Mutating a minibinder against a Pseudonocardiaceae PH domain protein

The target is a Pleckstrin Homology (PH) domain-containing protein from Pseudonocardiaceae.

Target sequence: MPLSAVVRERCRALLPPGTEIRYLFPVTAGSVLSFVQKPFIVVVTAENVIMLECSWLSHDRPKAVHWTYRRGIRLGPVDTTLDPTFTIEGTPFQTWDEYVPVIAAADAEVRDADFGPPDPLPDL

Starting binder sequence: HNPGETEEERRERIRRLIKQFLRRLPIHLAIIYVALEFLKKHPGDEGKKEGRKLAKLMIVGTSINIIRNYIDLIKRINN

Modelled complex:
């Protein structure tokens, strides 16, 4: 489910003008056992994966760009044994069930972009 | 509100959100309990000053996590 239009516009305000948001989903950095956990919004664009730092009580109020990755970074797999979790470069993140398909779609887009035309013959 | 969501889908989504919150809450309360027990046992012990600082951070940080999880729950239920 997409974040609200208000939250989307707050995210857009922190990005360069004309940036196309392809996927947008909230995460919390840290495991459930971490006593310091930080809310973020992940913005997926054509060229980047952008981590927006939120105010500490709310996933609705992005404040600043915290980190930018190149688009080819893999977000999944999402572990759904309990609450949905995944890692990026060793950092654990928590999210909600409704965003697991969003993460899968974002990763599938990268893998599709890495393939050439459908099914060339294997001299590979 | 999720457009196109059936009443059964809405109820199931709300149940999962509540279950997720209730799964995390005992873990956070346990962290606070352990930190409080440490402070109770070492109230002014000079050799435990750094441990007392950590225990206070655990209480404050975990309390913030509980509050944020509650706010998230309410917002996600109401959408």
């Amino acid at each position: 489910m997409p974040l609200s239009a208000v939250v989307r516009e707050r995210c857009r305000a922190l990005l360069p003008p004309g940036t196309e948001i392809r996927y947008l989903f909230p995460v919390t950095a840290g495991s459930v056992l971490s006593f310091v956990q930080k809310p973020f919004i992940v913005v997926v664009t054509a060229e980047n994966v952008i981590m927006l730092e939120c105010s500490w009580l709310s996933h609705d109020r992005p404040k600043a760009v915290h980190w930018t990755y190149r688009r080819g970074i893999r977000l999944g797999p999402v572990d759904t044994t309990l609450d949905p979790t995944f890692t990026i470069e060793g950092t654990p993140f928590q999210t909600w069930d409704e965003y697991v398909p969003v993460i899968a779609a974002a990763d599938a887009e990268v893998r599709d972009a890495d393939f050439g035309p459908p099914d060339p013959l294997p001299d590979l | 509100h999720n457009p196109g969501e059936t009443e059964e889908e809405r109820r199931e989504r709300i149940r999962r959100l509540i279950k997720q919150f209730l799964r995390r809450l005992p873990i956070h309360l346990a962290i606070i309990y352990v930190a409080l027990e440490f402070l109770k046992k070492h109230p002014g012990d000079e050799g435990k000053k750094e441990g007392r600082k950590l225990a206070k951070l655990m209480i404050v940080g975990t309390s913030i996590n509980i509050i944020r999880n509650y706010i998230d729950l309410i917002k996600r239920i109401n959408n």

All structures and binding effects described here are computed, not measured.

Carrying L17V, the binder is predicted to bind about as well as the starting design, which is the first incumbent, or best design so far. L17, in the binder's first helix, only grazes target W96, and the shorter valine makes no lasting contact. There seems to be little here to lose, and the incumbent stays.

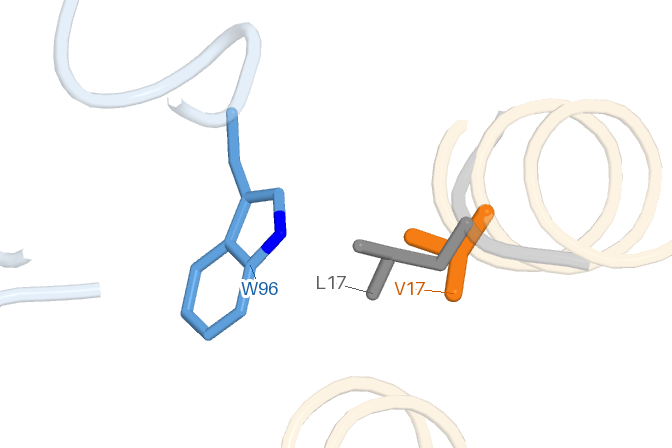
L17V near target W96, with the old side chain in gray, the new one in orange and the target in blue. In every panel, a dashed line is a polar contact in that particular model; the text counts only contacts that most of the models share.

The N2L variant's predicted affinity stays roughly level with the incumbent's. Position 2 lies in a loop at the binder's N terminus, where asparagine and leucine both rest against target M1. Making this contact between chain ends more hydrophobic brings no evident gain, so N2 remains.

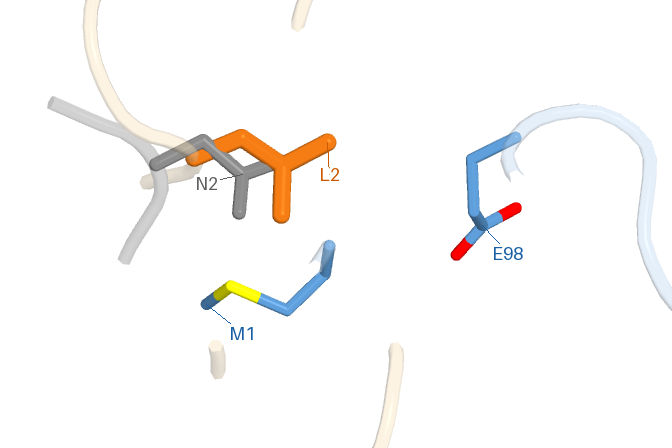
N2L with target M1 and E98.

For R68W, the prediction is that binding falls sharply. From the binder's second helix, R68 hydrogen bonds to the backbone of target Q37 and W56 and lies against target Q37, P39 and L57. With tryptophan, the binder cannot be placed reliably on the target. Arginine combines a flexible stalk with a tip that donates several hydrogen bonds, and a rigid indole with one donor probably cannot bridge the same two loops. The mutation is dropped.

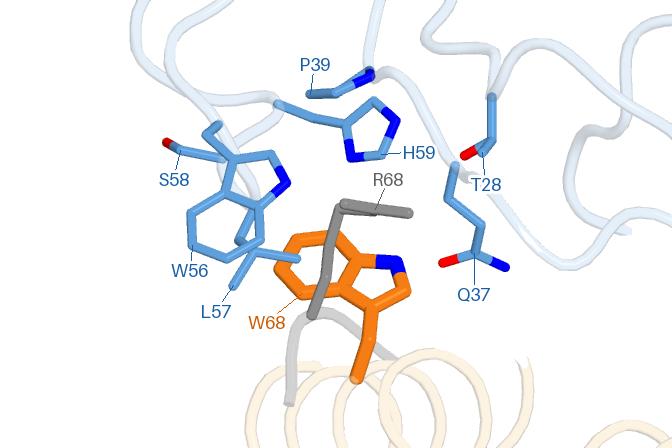
R68W among target Q37, P39, W56 and L57.

N65M makes predicted binding weaker. N65, in the binder's second helix, hydrogen bonds to the backbone of target S34 and F35 and touches target Q37. Methionine leans on F35 and Q37 but has no amide to make those bonds. Elsewhere, binder R24 and H28 lose contacts with target V32, and binder R68 stops packing against Q37. The longer, nonpolar side chain appears to fit this loop less well, and N65 stays.

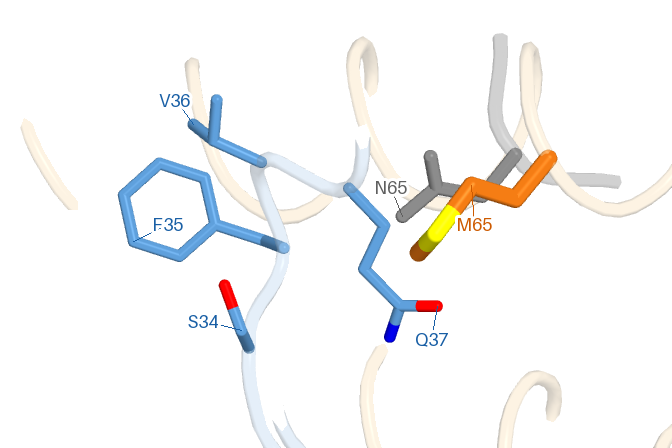
N65M beside target S34, F35, V36 and Q37.

Carrying R23Y+T62M+R68L, the binder is expected to be far weaker than the incumbent. In the first helix, binder R23 forms a salt bridge with target D83 and touches target L82, while T62 in the second helix just brushes target F35. The variant has no dependable modelled placement, so its contacts cannot be read. Leucine cannot reproduce the hydrogen bonds of binder R68, a plausible cause given R68W, but this step does not separate the three mutations. None is kept.

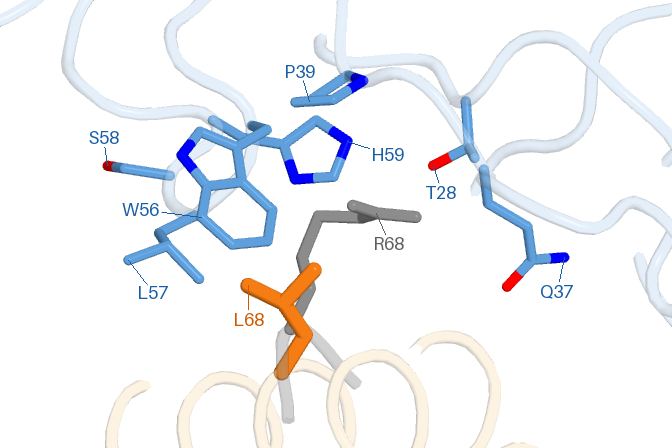
R68L with target Q37, P39, W56 and L57.

The M58D variant's computed affinity sinks below the incumbent's. M58 and L54, a turn apart on the binder's second helix, both press against the ring of target F35. Aspartate hardly reaches the ring, and the L54 contact disappears too. A short, charged side chain that prefers water is probably a poor cover for an aromatic surface, and the incumbent stands.

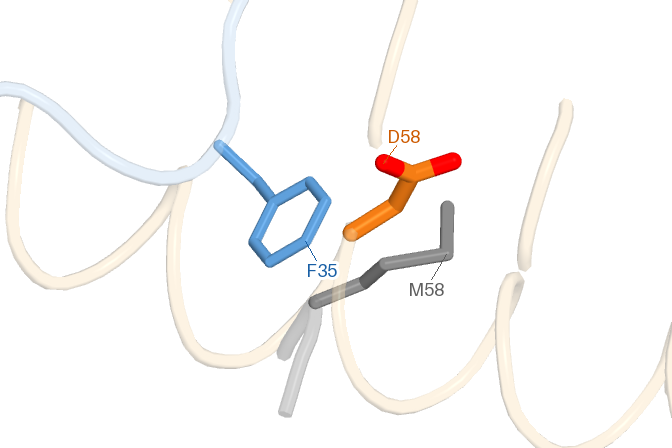
M58D next to target F35.

For Q20V+R23M+M58L, the computed call is that binding is down. Binder Q20, in the first helix, touches target D83, and valine adds contacts with target V32 and L82. Binder M23 meets target L33 and L82 but gives up the arginine's salt bridge to D83, while binder L58 loses the methionine's hold on target F35. The whole binder also sits differently. The new hydrophobic contacts apparently fail to repay what is lost, though no single mutation can be blamed, and all are discarded.

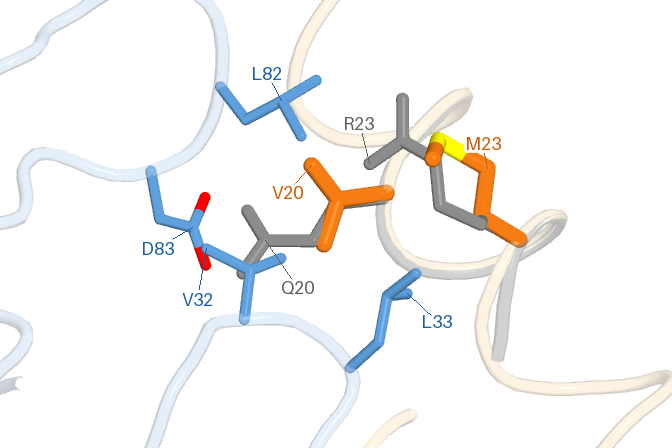
Q20V+R23M with target V32, L33, L82 and D83, the old binder superimposed on the new pose.

Q20F+H28M+N65H makes modelled binding much weaker. Binder F20 lies against target D83, as the glutamine does. Also in the first helix, binder H28 hydrogen bonds to the backbone of target V32, whereas methionine finds no stable partner. Binder H65 still touches target Q37 but lacks the asparagine's bonds to the S34 and F35 backbone, and binder R68 again loses its packing on Q37. The resemblance to N65M makes position 65 a suspect, without isolating it. The incumbent is unchanged.

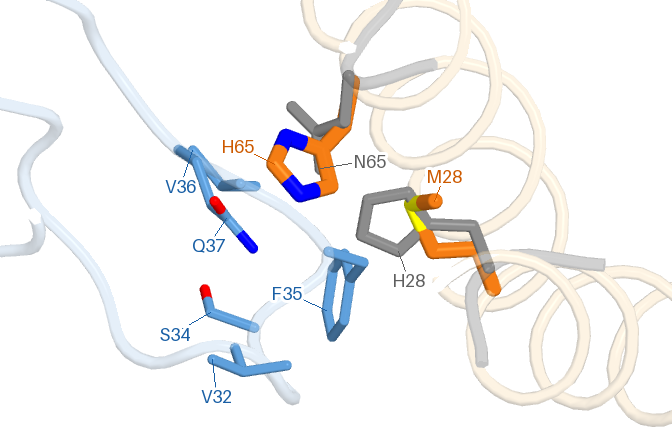
H28M+N65H along target V32, S34, F35 and Q37.

Carrying D72N, the binder is predicted to be little different from the incumbent. At this site in the second helix, both aspartate and asparagine hydrogen bond to target H59 and sit against target W96, which suggests that the negative charge is dispensable. Binder R68 loses its packing on target Q37 here too, so that loss alone is unlikely to explain the earlier declines. D72 is retained.

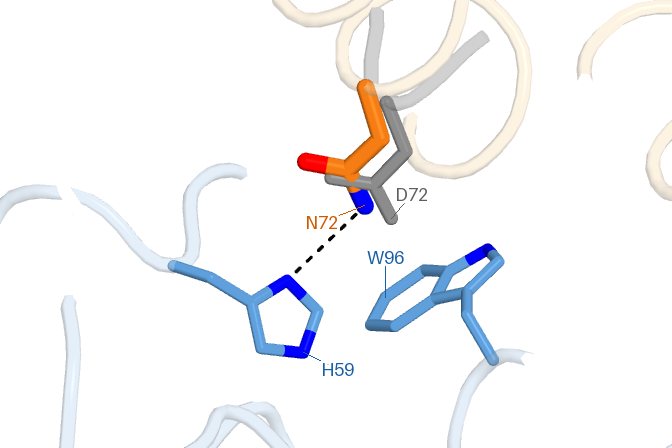
D72N with target H59 and W96.

The Q20N variant's predicted affinity rises above the incumbent's. Binder Q20 merely rests against target D83, while asparagine keeps that contact and adds a hydrogen bond to it. The two side chains end in the same amide, and removing one methylene may put that group at a better distance from its partner. The variant becomes the incumbent, and Q20N is carried forward.

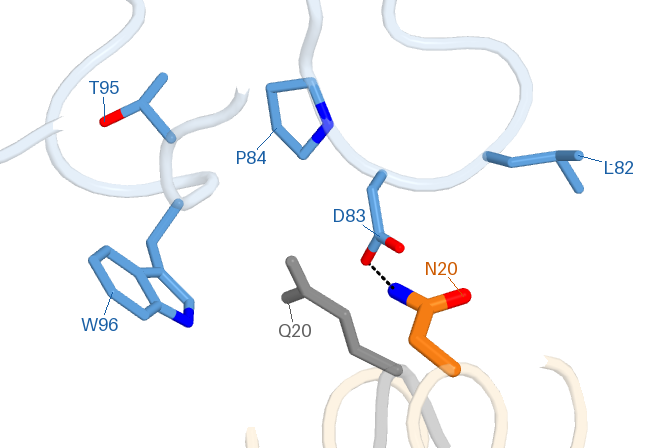
Q20N near target L82, D83, T95 and W96.

For N65Q, the prediction is a steep drop in binding. Like asparagine, binder Q65 hydrogen bonds to the backbone of target S34 and F35 and touches target Q37. It even adds packing on F35 and a hydrogen bond to Q37. The only loss is the packing of binder R68 on Q37, which D72N tolerates, so the contacts do not explain the result. One possibility, consistent with the methionine and histidine variants, is that anything larger than asparagine fits here only with strain. N65 stays.

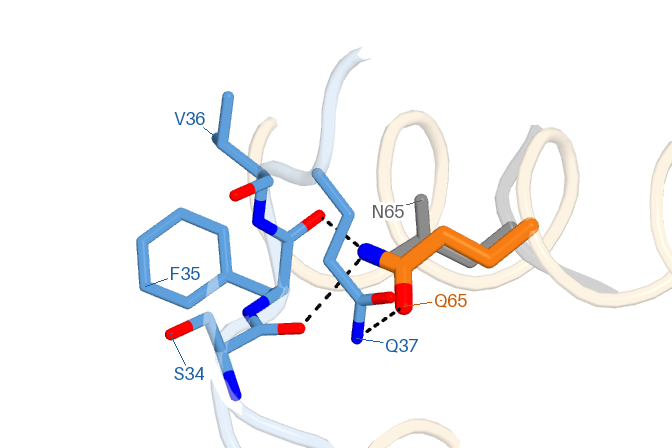
N65Q beside target S34, F35, V36 and Q37.

R16D+R24L+L57M is expected to make binding weaker. In the first helix, binder R16 forms a salt bridge with target D97, whereas aspartate, now of like charge, makes no lasting contact. Binder L24 keeps the arginine's contact with target V32 but loses its salt bridge to target D83 and its hydrogen bond to target Q94. In the second helix, the binder's own L57 only skims target V36 in the incumbent, and methionine reaches target F35. The polar losses probably outweigh that gain, although their separate costs are unknown. The set is dropped.

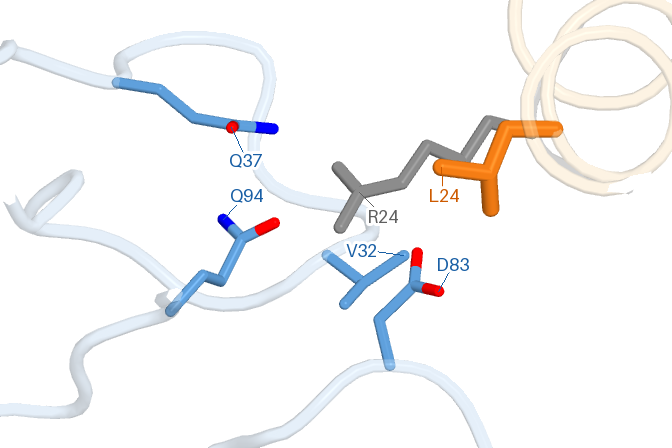
R24L among target V32, Q37, D83 and Q94.

Carrying H28N, the binder is predicted to be stronger than the incumbent. The histidine's hydrogen bond to the backbone of target V32 disappears, and binder N28 has no persistent contact of its own. Farther away, binder P3 now touches target P2 and binder R16 hydrogen bonds to the backbone of target T80, while binder N20 loses its hydrogen bond to target D83. The smaller residue may let the first helix settle differently, but the local contacts offer no clear reason for the gain. H28N joins Q20N in the new incumbent.

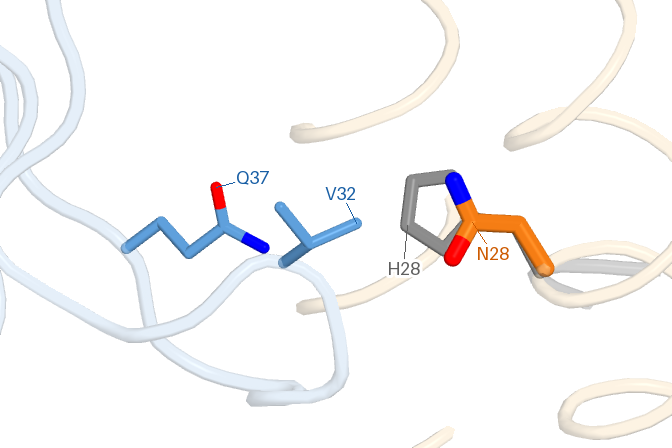
H28N with target V32 and Q37.

The N20R+G51A+T62S variant's modelled affinity climbs above the incumbent's. Where binder N20 touches only target D83, arginine also extends to target W96 and hydrogen bonds to the backbone of target T95. In the binder's second helix, neither glycine nor alanine at 51 engages the target, though alanine generally stabilizes a helix, and S62 brushes target F35 as lightly as threonine does. Binder N2 and R16 lose hydrogen bonds to the backbone of target M1 and T80, respectively, and binder P3 leaves target P2. Arginine's reach and its positive charge beside D83 offer a plausible explanation, but the credit belongs to the set. All three mutations are carried forward.

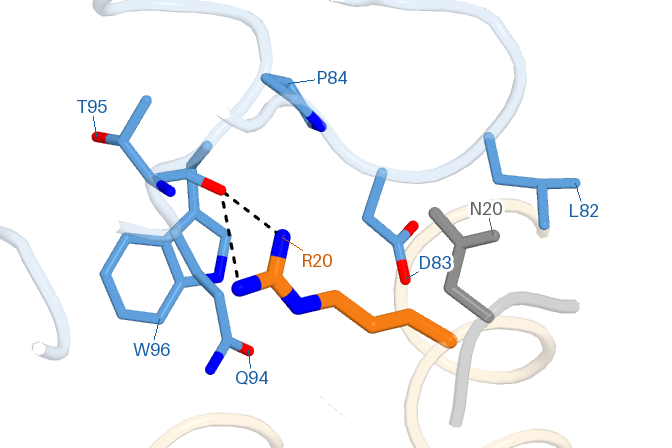
N20R near target D83, Q94, T95 and W96.

For D72K, the computed call is that binding is far down. Binder D72 hydrogen bonds to target H59 and lies against target W96. Lysine gives up both and instead forms a salt bridge with target D83. Since neutral asparagine is tolerated, the likely trouble is lysine's length or positive charge, and the new salt bridge does not appear to compensate. The incumbent keeps D72.

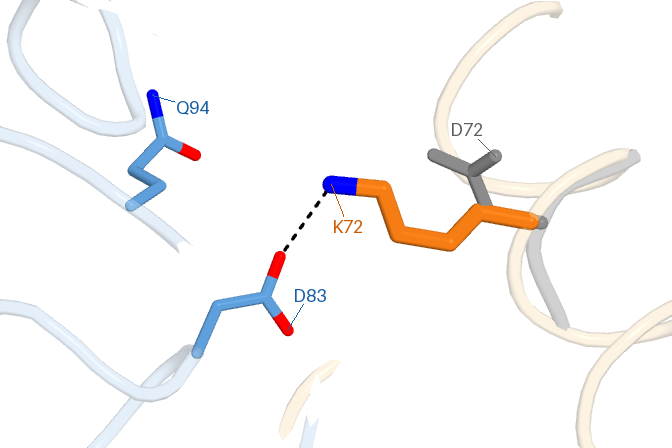
D72K with target D83 and Q94, the old binder superimposed on the new pose.

R16E+R68M+N79E makes predicted binding far weaker. In the incumbent, binder R16 pairs with target D97, binder R68 bridges the backbone of target Q37 and W56, and N79 in the binder's C-terminal loop touches target M1. No trustworthy arrangement of the variant complex emerges. Glutamate at 16 could repel D97, and methionine at 68 mimics the arginine's stalk without its hydrogen-bonding tip. The result agrees with the other R68 replacements, but the three effects cannot be told apart, and none of the mutations is adopted.

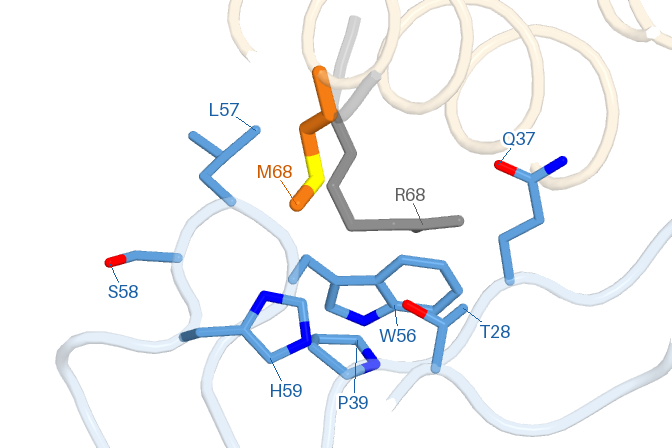
R68M among target Q37, P39, W56 and L57.

The best design overall is the starting binder with Q20R+H28N+G51A+T62S. It is predicted to bind far better than the start, and its interface is modelled with confidence.

Final binder sequence: HNPGETEEERRERIRRLIKRFLRRLPINLAIIYVALEFLKKHPGDEGKKEARKLAKLMIVGSSINIIRNYIDLIKRINN

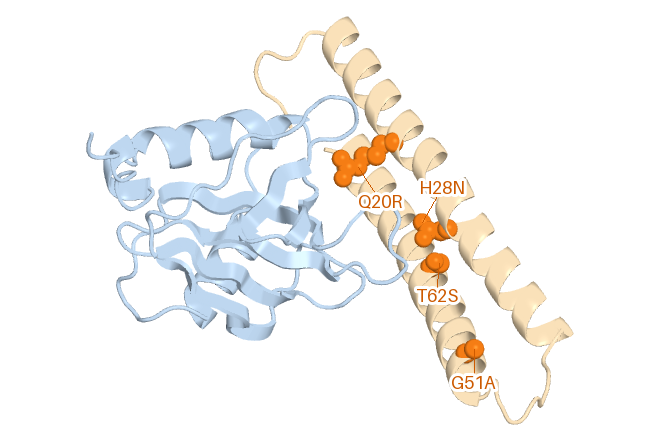
The whole final complex, with the target in pale blue, the binder in pale orange and the side chains that differ from the start as orange spheres.

Against this target, the predictions favor a second helix with closely fitted polar side chains. They call for arginine at binder position 68, bonding to the backbone of target Q37 and W56, and asparagine at 65, against the target loop around S34. Every variant that replaces either fares worse, even with a change as modest as N65Q. Binder position 72 suits a short hydrogen-bonding partner for target H59, either aspartate or asparagine, and disfavors lysine. Target F35 is best given a hydrophobic cover, supplied by binder I31, L54 and M58, with aspartate at 58 to be avoided.

On the first helix, the predictions favor arginines facing the target's acidic residues: binder R16 at target D97, and binder R20, R23 and R24 around target D83. That evidence comes from combined mutations, as does the support for binder A51 and S62, whereas the preference for asparagine over histidine at 28 is seen on its own. Binder K75 and R76 add salt bridges to target D60 and E98, and binder I27 and I67 cover target L33 and L57, though no step tests them. Overall, the predictions weigh against reversing interface charges, trading anchoring polar groups for hydrophobic bulk, and assuming that extra contacts mean tighter binding.